Client: My target is a YokE-like PH domain-containing protein from Bacillaceae: MELERHQYVKFRREMDPINLEQKHIEDVCYVSLYEDKIVTEEQEYKIHQVFDLSYRMLSEEYGFFYLHTSKGVMTLNVKDEPIEFIKKFREVEQK

This is my starting minibinder: NEEDDEEVPEDGVNLRRYRRAARRAFADGDVERLRAAISSFRIASAIHPENRAPQERMGAFMERLLAELEARQ

Folding the sequences together gives this model.
């Protein structure tokens, strides 16, 4: 059961087949919190593998959401502060 | 000072969580998990340098625990 999720974006390039120009595309993705895991598009982390969650906003509409894990730091590009996600994570971790 | 981590900021390093993780790894004798916690803490501290002195004390604490575990092996 998904307890919380937060939107992040991934950037990629595509060739426009008509104009033969590169386009920069933002894919909307979600990081999801469950009782036992955190799931991104790329990876799944068990709760005990995650030491901490933190963030840093660079502007009003762009920032970094950091997953500090036993495997290293995963950085997600976010458009708003992941405050509710972090608060919910802290509730789950306490259990 | 263990009381340094009473407040848990969303945009800073959670010292309480790292202290707890380090103590659990030490109690379990889990050298690899303690090393992972230290490595993670160093990165988190570099990202959020605003609370330097408590972070340096926590780093020293975790390194002492690691040295003790490694001596037992």
């Amino acid at each position: 059961m998904e307890l919380e999720r937060h939107q992040y974006v991934k950037f990629r390039r595509e060739m426009d087949p008509i104009n033969l120009e590169q386009k920069h595309i933002e894919d909307v993705c979600y990081v999801s919190l469950y009782e036992d895991k955190i799931v991104t598009e790329e990876q799944e982390y068990k709760i005990h593998q995650v030491f901490d969650l933190s963030y840093r906003m660079l502007s009003e509409e762009y920032g970094f959401f950091y997953l500090h894990t036993s495997k290293g730091v995963m950085t997600l590009n976010v458009k708003d502060e992941p405050i509710e996600f972090i608060k919910k994570f802290r509730e789950v971790e306490q259990k | 000072n263990e009381e340094d981590d009473e407040e848990v900021p969303e945009d800073g390093v959670n010292l309480r969580r790292y202290r707890r993780a380090a103590r659990r790894a030490f109690a379990d004798g889990d050298v690899e998990r303690l090393r992972a916690a230290i490595s993670s803490f160093r990165i988190a501290s570099a990202i959020h340098p605003e609370n330097r002195a408590p972070q340096e004390r926590m780093g020293a604490f975790m390194e002492r625990l690691l040295a003790e575990l490694e001596a037992r092996q």

How does it sit?

Consultant: Every structure and binding effect I describe is computed, not measured. The binder's second and third helices lie against target strands, with R17, Y18, A21, A37 and S40 around target F51. Further along, binder I43, A44 and I47 meet target V73, H68 and Y66. The loop spanning binder V8 to N14 runs past target R90, Y55 and D52.

Client: Is N14→D a neutral change as far as binding goes?

Consultant: No, it's predicted to be highly beneficial. This loop residue keeps its backbone hydrogen bond to target D52 and gains a salt bridge with target R90. That pairing apparently outweighs both the like charge of nearby D52 and a lost backbone hydrogen bond from binder I47 to target R56. This mutant becomes the reference.

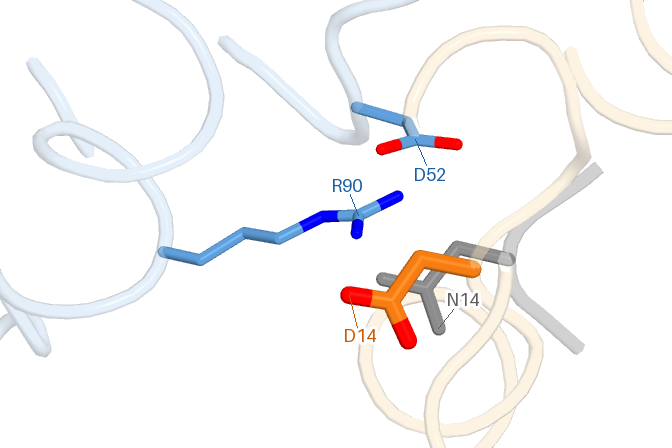
N14→D beside target D52 and R90, with the old side chain gray, the new one orange and target residues blue. The close-ups each come from a single predicted structure, whose polar contacts are dashed; the text goes by what most predictions agree on, which may be fewer bonds.

Client: In which direction does R33→P push binding?

Consultant: Sharply downward, in the predictions. From the third helix, R33 hydrogen-bonds to the backbone of target H48 and rests against target F51. Proline loses the bond, only grazes F51 and may also distort the helix.

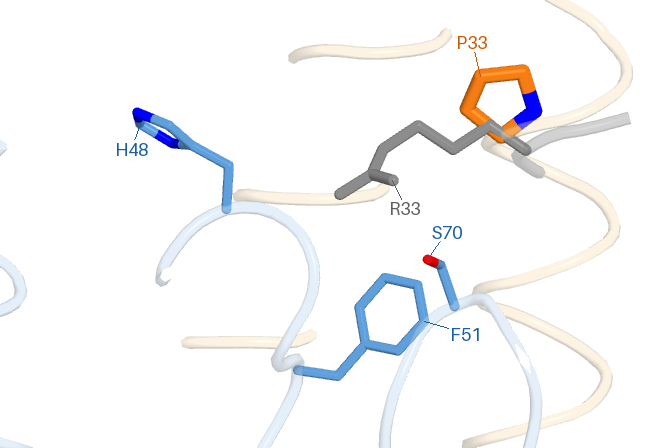
R33→P with target H48, F51 and S70.

Client: Would you expect A37→P to help this binder engage the target?

Consultant: No, it should hinder engagement badly. Both residues touch target F51, but binder R33 loses its bond to target H48. Proline lacks the backbone NH a helix relies on, so it probably disturbs this stretch.

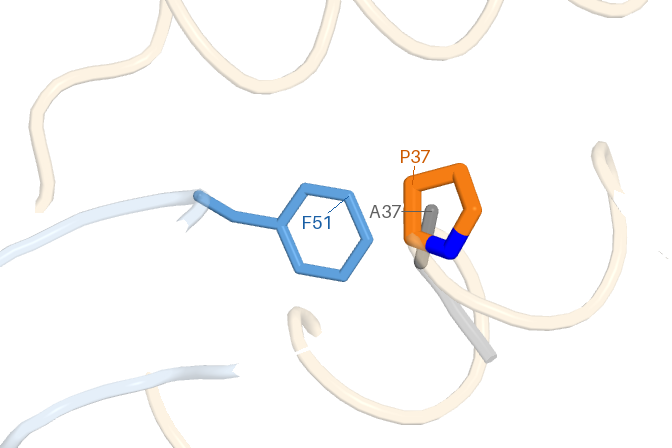
A37→P next to target F51.

Client: I'm tempted to drop A37→V from the panel. Would that mean missing a better binder?

Consultant: No, it's predicted to bind about the same. Valine keeps the F51 contact, though binder A21 loses touch with F51, and binder A36 with target S70. A little extra bulk seems tolerated but unrewarded.

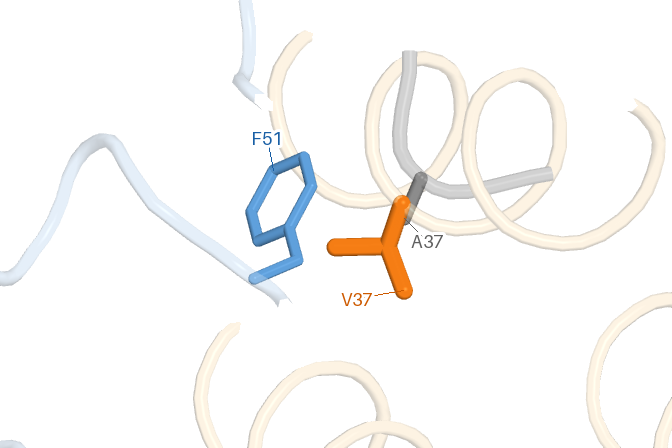
A37→V next to target F51.

Client: Tell me whether the A21→D mutant gains or loses affinity for the target.

Consultant: It loses a great deal of predicted affinity. A21, in the second helix, sits against target F51, whereas the mutant finds no reliable placement. Burying a carboxylate against an aromatic ring is probably too costly.

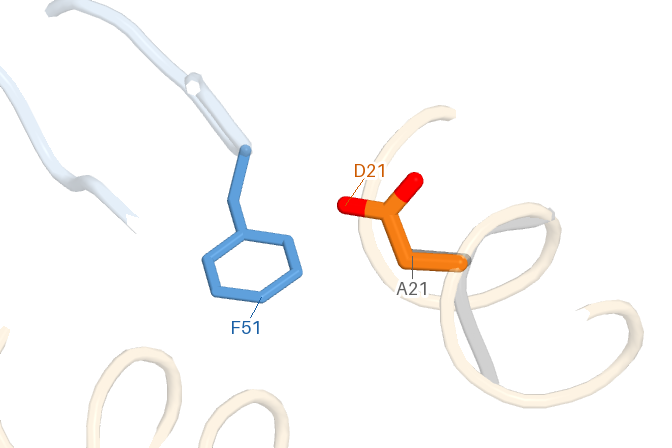
A21→D near target F51, with the mutant overlaid on the reference's pose.

Client: Does Y18→W leave binding unchanged?

Consultant: No, it's predicted to be beneficial. Tyrosine in the second helix touches target F51 and D52. Tryptophan keeps both, reaches target H68 and hydrogen-bonds to D52, so its broader ring and NH seem to suit this spot. Binder D11 also gains a backbone-to-backbone hydrogen bond with target Y55. The reference is now N14→D + Y18→W.

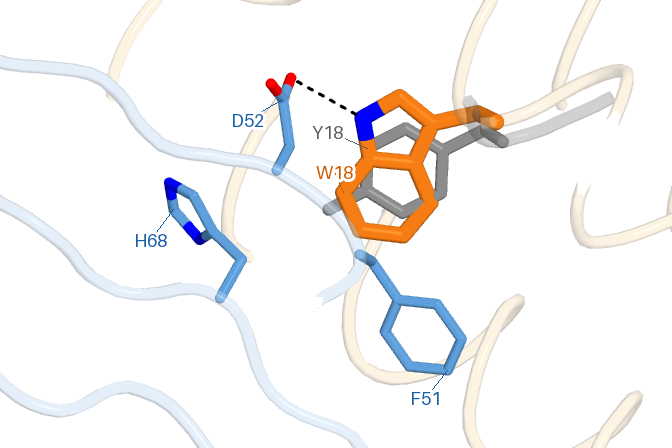
Y18→W with target F51, D52 and H68.

Client: Which way does D11→N move binding?

Consultant: Nowhere; the prediction stays put. Like aspartate, asparagine in this loop lies against target Y55 and hydrogen-bonds to its backbone. Binder V8 and E10 stop nestling against target R90 and Y55, respectively, at no evident cost. The charge at 11 looks dispensable.

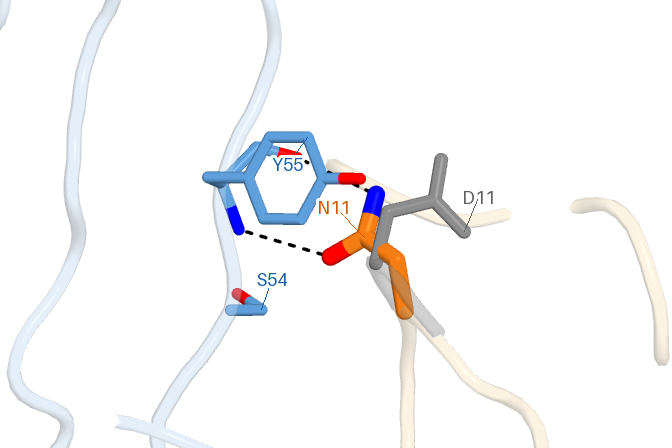
D11→N with target S54 and Y55.

Client: Would you expect R20→E to help engagement?

Consultant: No, computed engagement seems unaffected. R20, in the second helix, only brushes target E93, and glutamate makes no lasting contact. The position is probably too peripheral for charge reversal to matter.

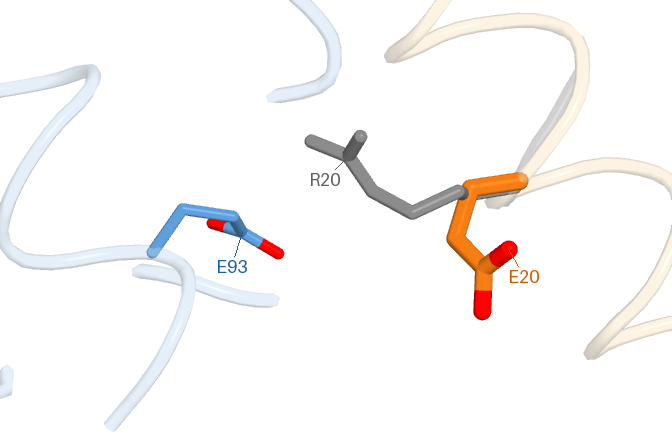
R20→E near target E93.

Client: If I drop E10→K, do I miss a better binder?

Consultant: No, expected binding is about the same. Loop residue E10 hydrogen-bonds to target Y55 and leans on both Y55 and I83. Lysine merely skims target Y55, I86 and R90, which suggests the glutamate's contacts contribute little.

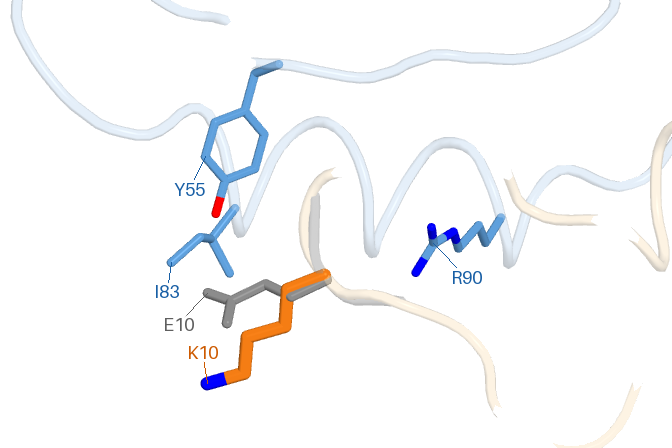
E10→K with target Y55, I83 and R90.

Client: Does the S40→F mutant gain or lose affinity?

Consultant: It loses heavily in predicted affinity. Serine in the third helix fits against target F51, but with phenylalanine no dependable bound arrangement emerges. The ring is probably too large for the space.

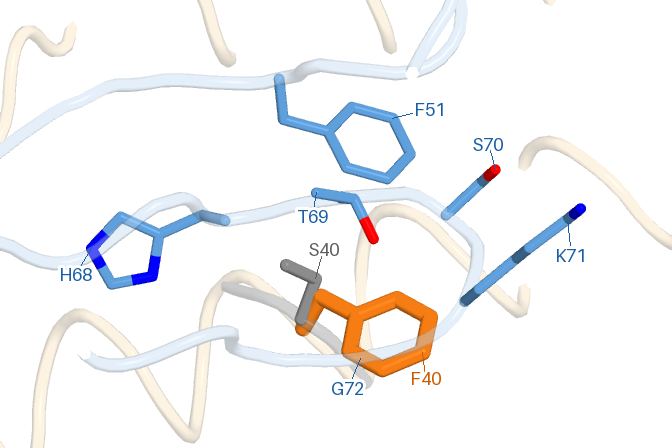
S40→F among target F51, H68, T69, S70, K71 and G72.

Client: Is A36→T neutral for binding?

Consultant: Yes, neutral as modelled. Alanine in the third helix touches target S70, and threonine adds F51. Target Y55 meanwhile trades its close fit against binder E10 for one against binder H48, with no net benefit.

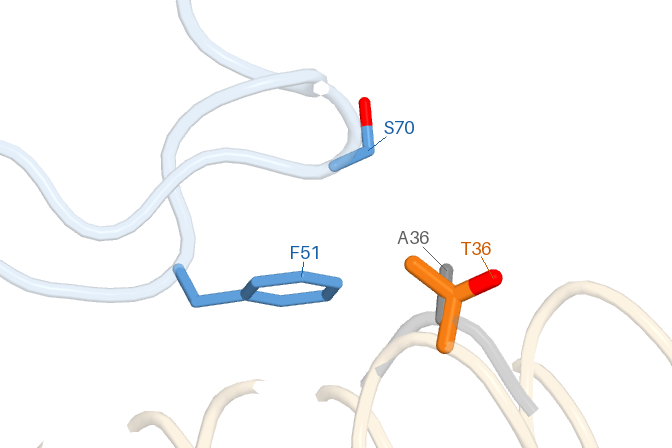
A36→T with target F51 and S70.

Client: In which direction does W18→N push binding?

Consultant: Steeply downward, by prediction. Tryptophan spans target F51, D52 and H68, while the asparagine mutant has no convincing docked position. Asparagine can donate hydrogen bonds too, so the missing aromatic surface, which tyrosine also offers, is the likely problem.

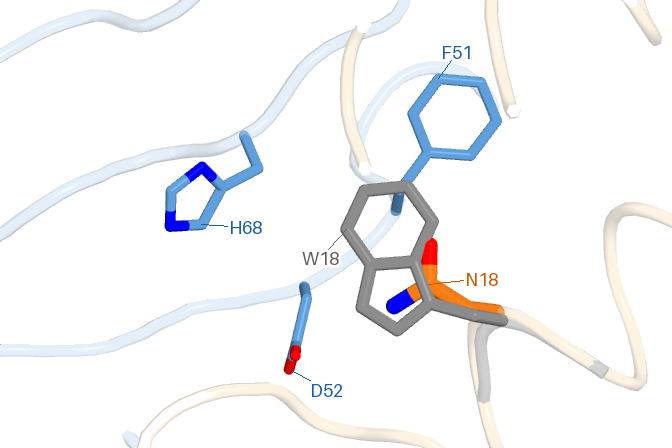
W18→N near target F51, D52 and H68, with the mutant overlaid on the reference's pose.

Client: Should I47→V help the binder engage?

Consultant: No, modelled engagement looks unaffected. Both residues touch target Y66 from the end of the third helix, so the shorter hydrophobic side chain seems sufficient. Target Y55 again exchanges binder E10 for binder H48 as a packing partner.

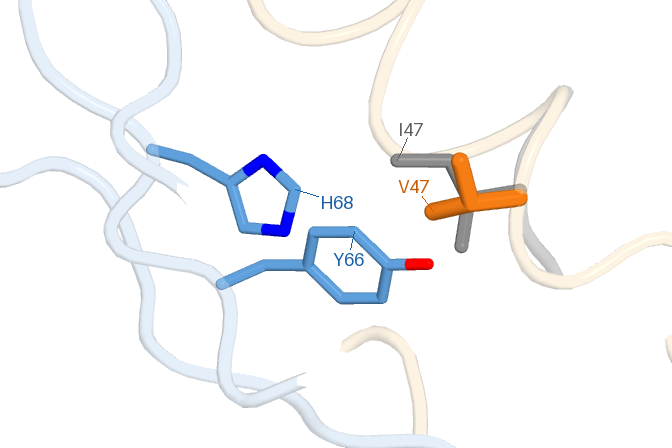
I47→V with target Y66 and H68.

Client: I'm tempted to drop D11→S. Would I be passing up a better binder?

Consultant: No, it should bind much like the reference. Serine keeps both the contact with target Y55 and the hydrogen bond between their backbones, which needs no particular side chain.

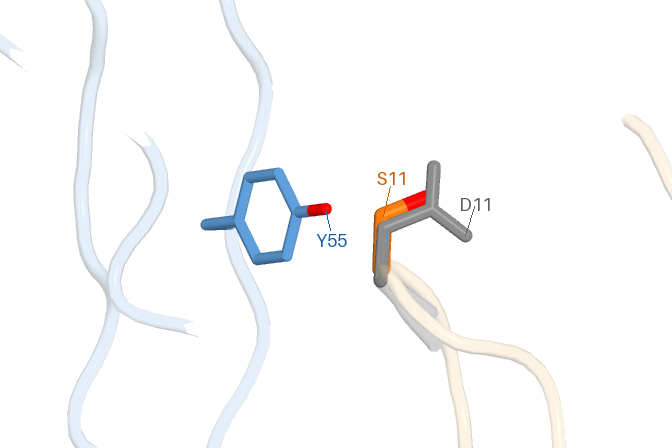
D11→S beside target Y55.

Client: Tell me whether D11→I gains or loses affinity.

Consultant: It loses predicted affinity. The Y55 contact and backbone bond survive, but the surrounding loop shifts. Binder V8 slips off target R90 and binder E10 off target Y55 and I83, while binder G12 gains a backbone hydrogen bond to R90. Neutral mutants shed some of those contacts too, so the cause is uncertain. A branched hydrophobe may suit this loop less than small polar residues do.

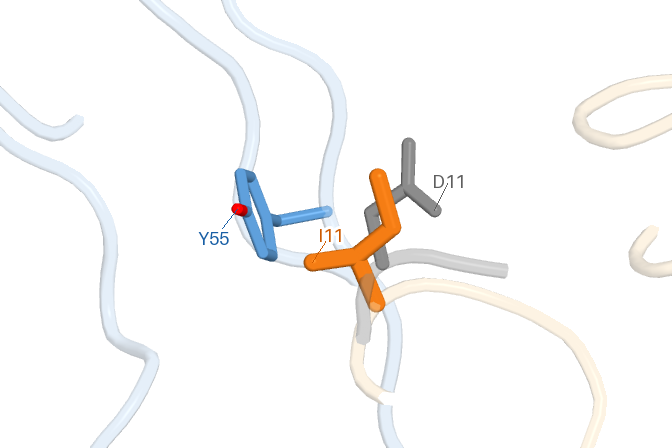
D11→I beside target Y55.

Client: Is S40→T a neutral change?

Consultant: Yes, the prediction is neutral. Threonine keeps target F51, adds H68 and hydrogen-bonds to the backbone of T69, while binder V8 and E10 loosen against target R90 and Y55. There is apparently room for an extra methyl group, though not a ring.

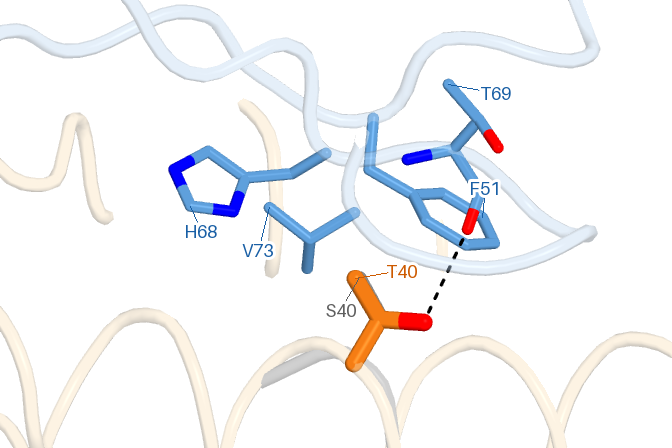
S40→T with target F51, H68, T69 and V73.

Client: Where does A44→H take binding?

Consultant: Far downward, in the computed result. Alanine in the third helix lies against target H68. Histidine keeps that contact and also touches and hydrogen-bonds to target D52. Binder G12 gains a backbone bond to target R90, and binder E10 loosens against target Y55. These contacts don't explain the drop, though histidine may crowd binder W18, which uses the same D52 and H68.

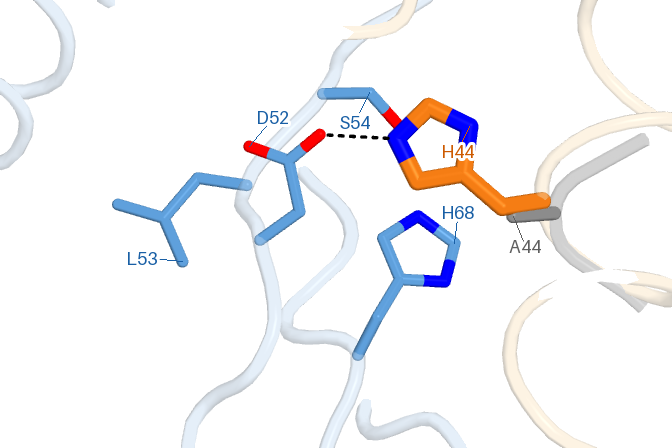
A44→H with target D52, L53, S54 and H68.

Client: Would you expect A36→L to improve engagement?

Consultant: No, it should stay about level. Where alanine rests on target S70, leucine only grazes S70 and F51. Binder H48 picks up target Y55, and binder I43 loses target V73. As with threonine, added bulk seems to buy nothing here.

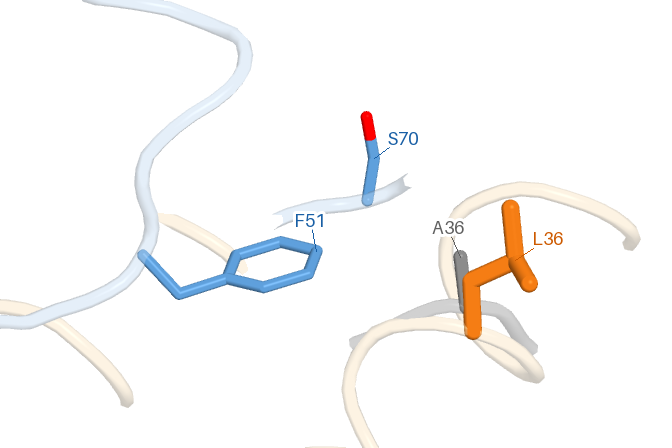
A36→L with target F51 and S70.

Client: Which design is best overall?

Consultant: N14→D + Y18→W, which has a confidently modelled interface and is predicted to bind far better than the start: NEEDDEEVPEDGVDLRRWRRAARRAFADGDVERLRAAISSFRIASAIHPENRAPQERMGAFMERLLAELEARQ

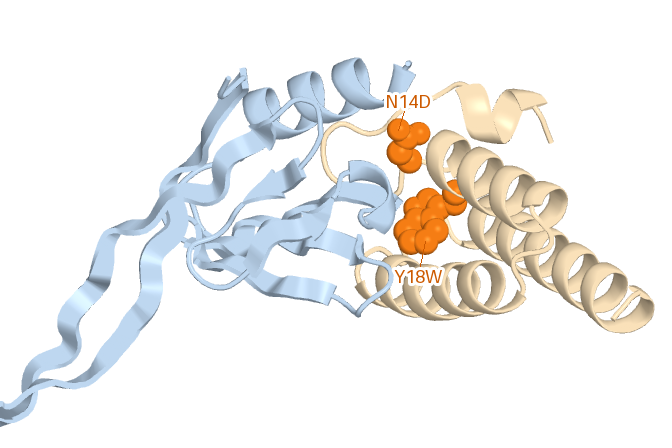
The final complex, with the target pale blue, the binder pale orange and side chains that differ from the start as orange spheres.

Client: So what does this target want from a binder?

Consultant: The predictions favor a close fit around target F51, D52 and H68. That means a large aromatic at binder 18, preferably tryptophan, with alanine at 21 and 44 and compact residues at 37 and 40. They also favor aspartate at 14 to pair with target R90, and a small polar residue at 11 beside target Y55. Binder R17 bridges to target E93 and R33 bonds to target H48, but R17 is untested and R33 is compared only with proline. Binder positions 10, 20, 36 and 47 tolerate the swaps tried.

The predictions disfavor proline at 33 or 37, aspartate at 21, asparagine at 18, isoleucine at 11, and rings at 40 or 44, even where a ring adds a hydrogen bond.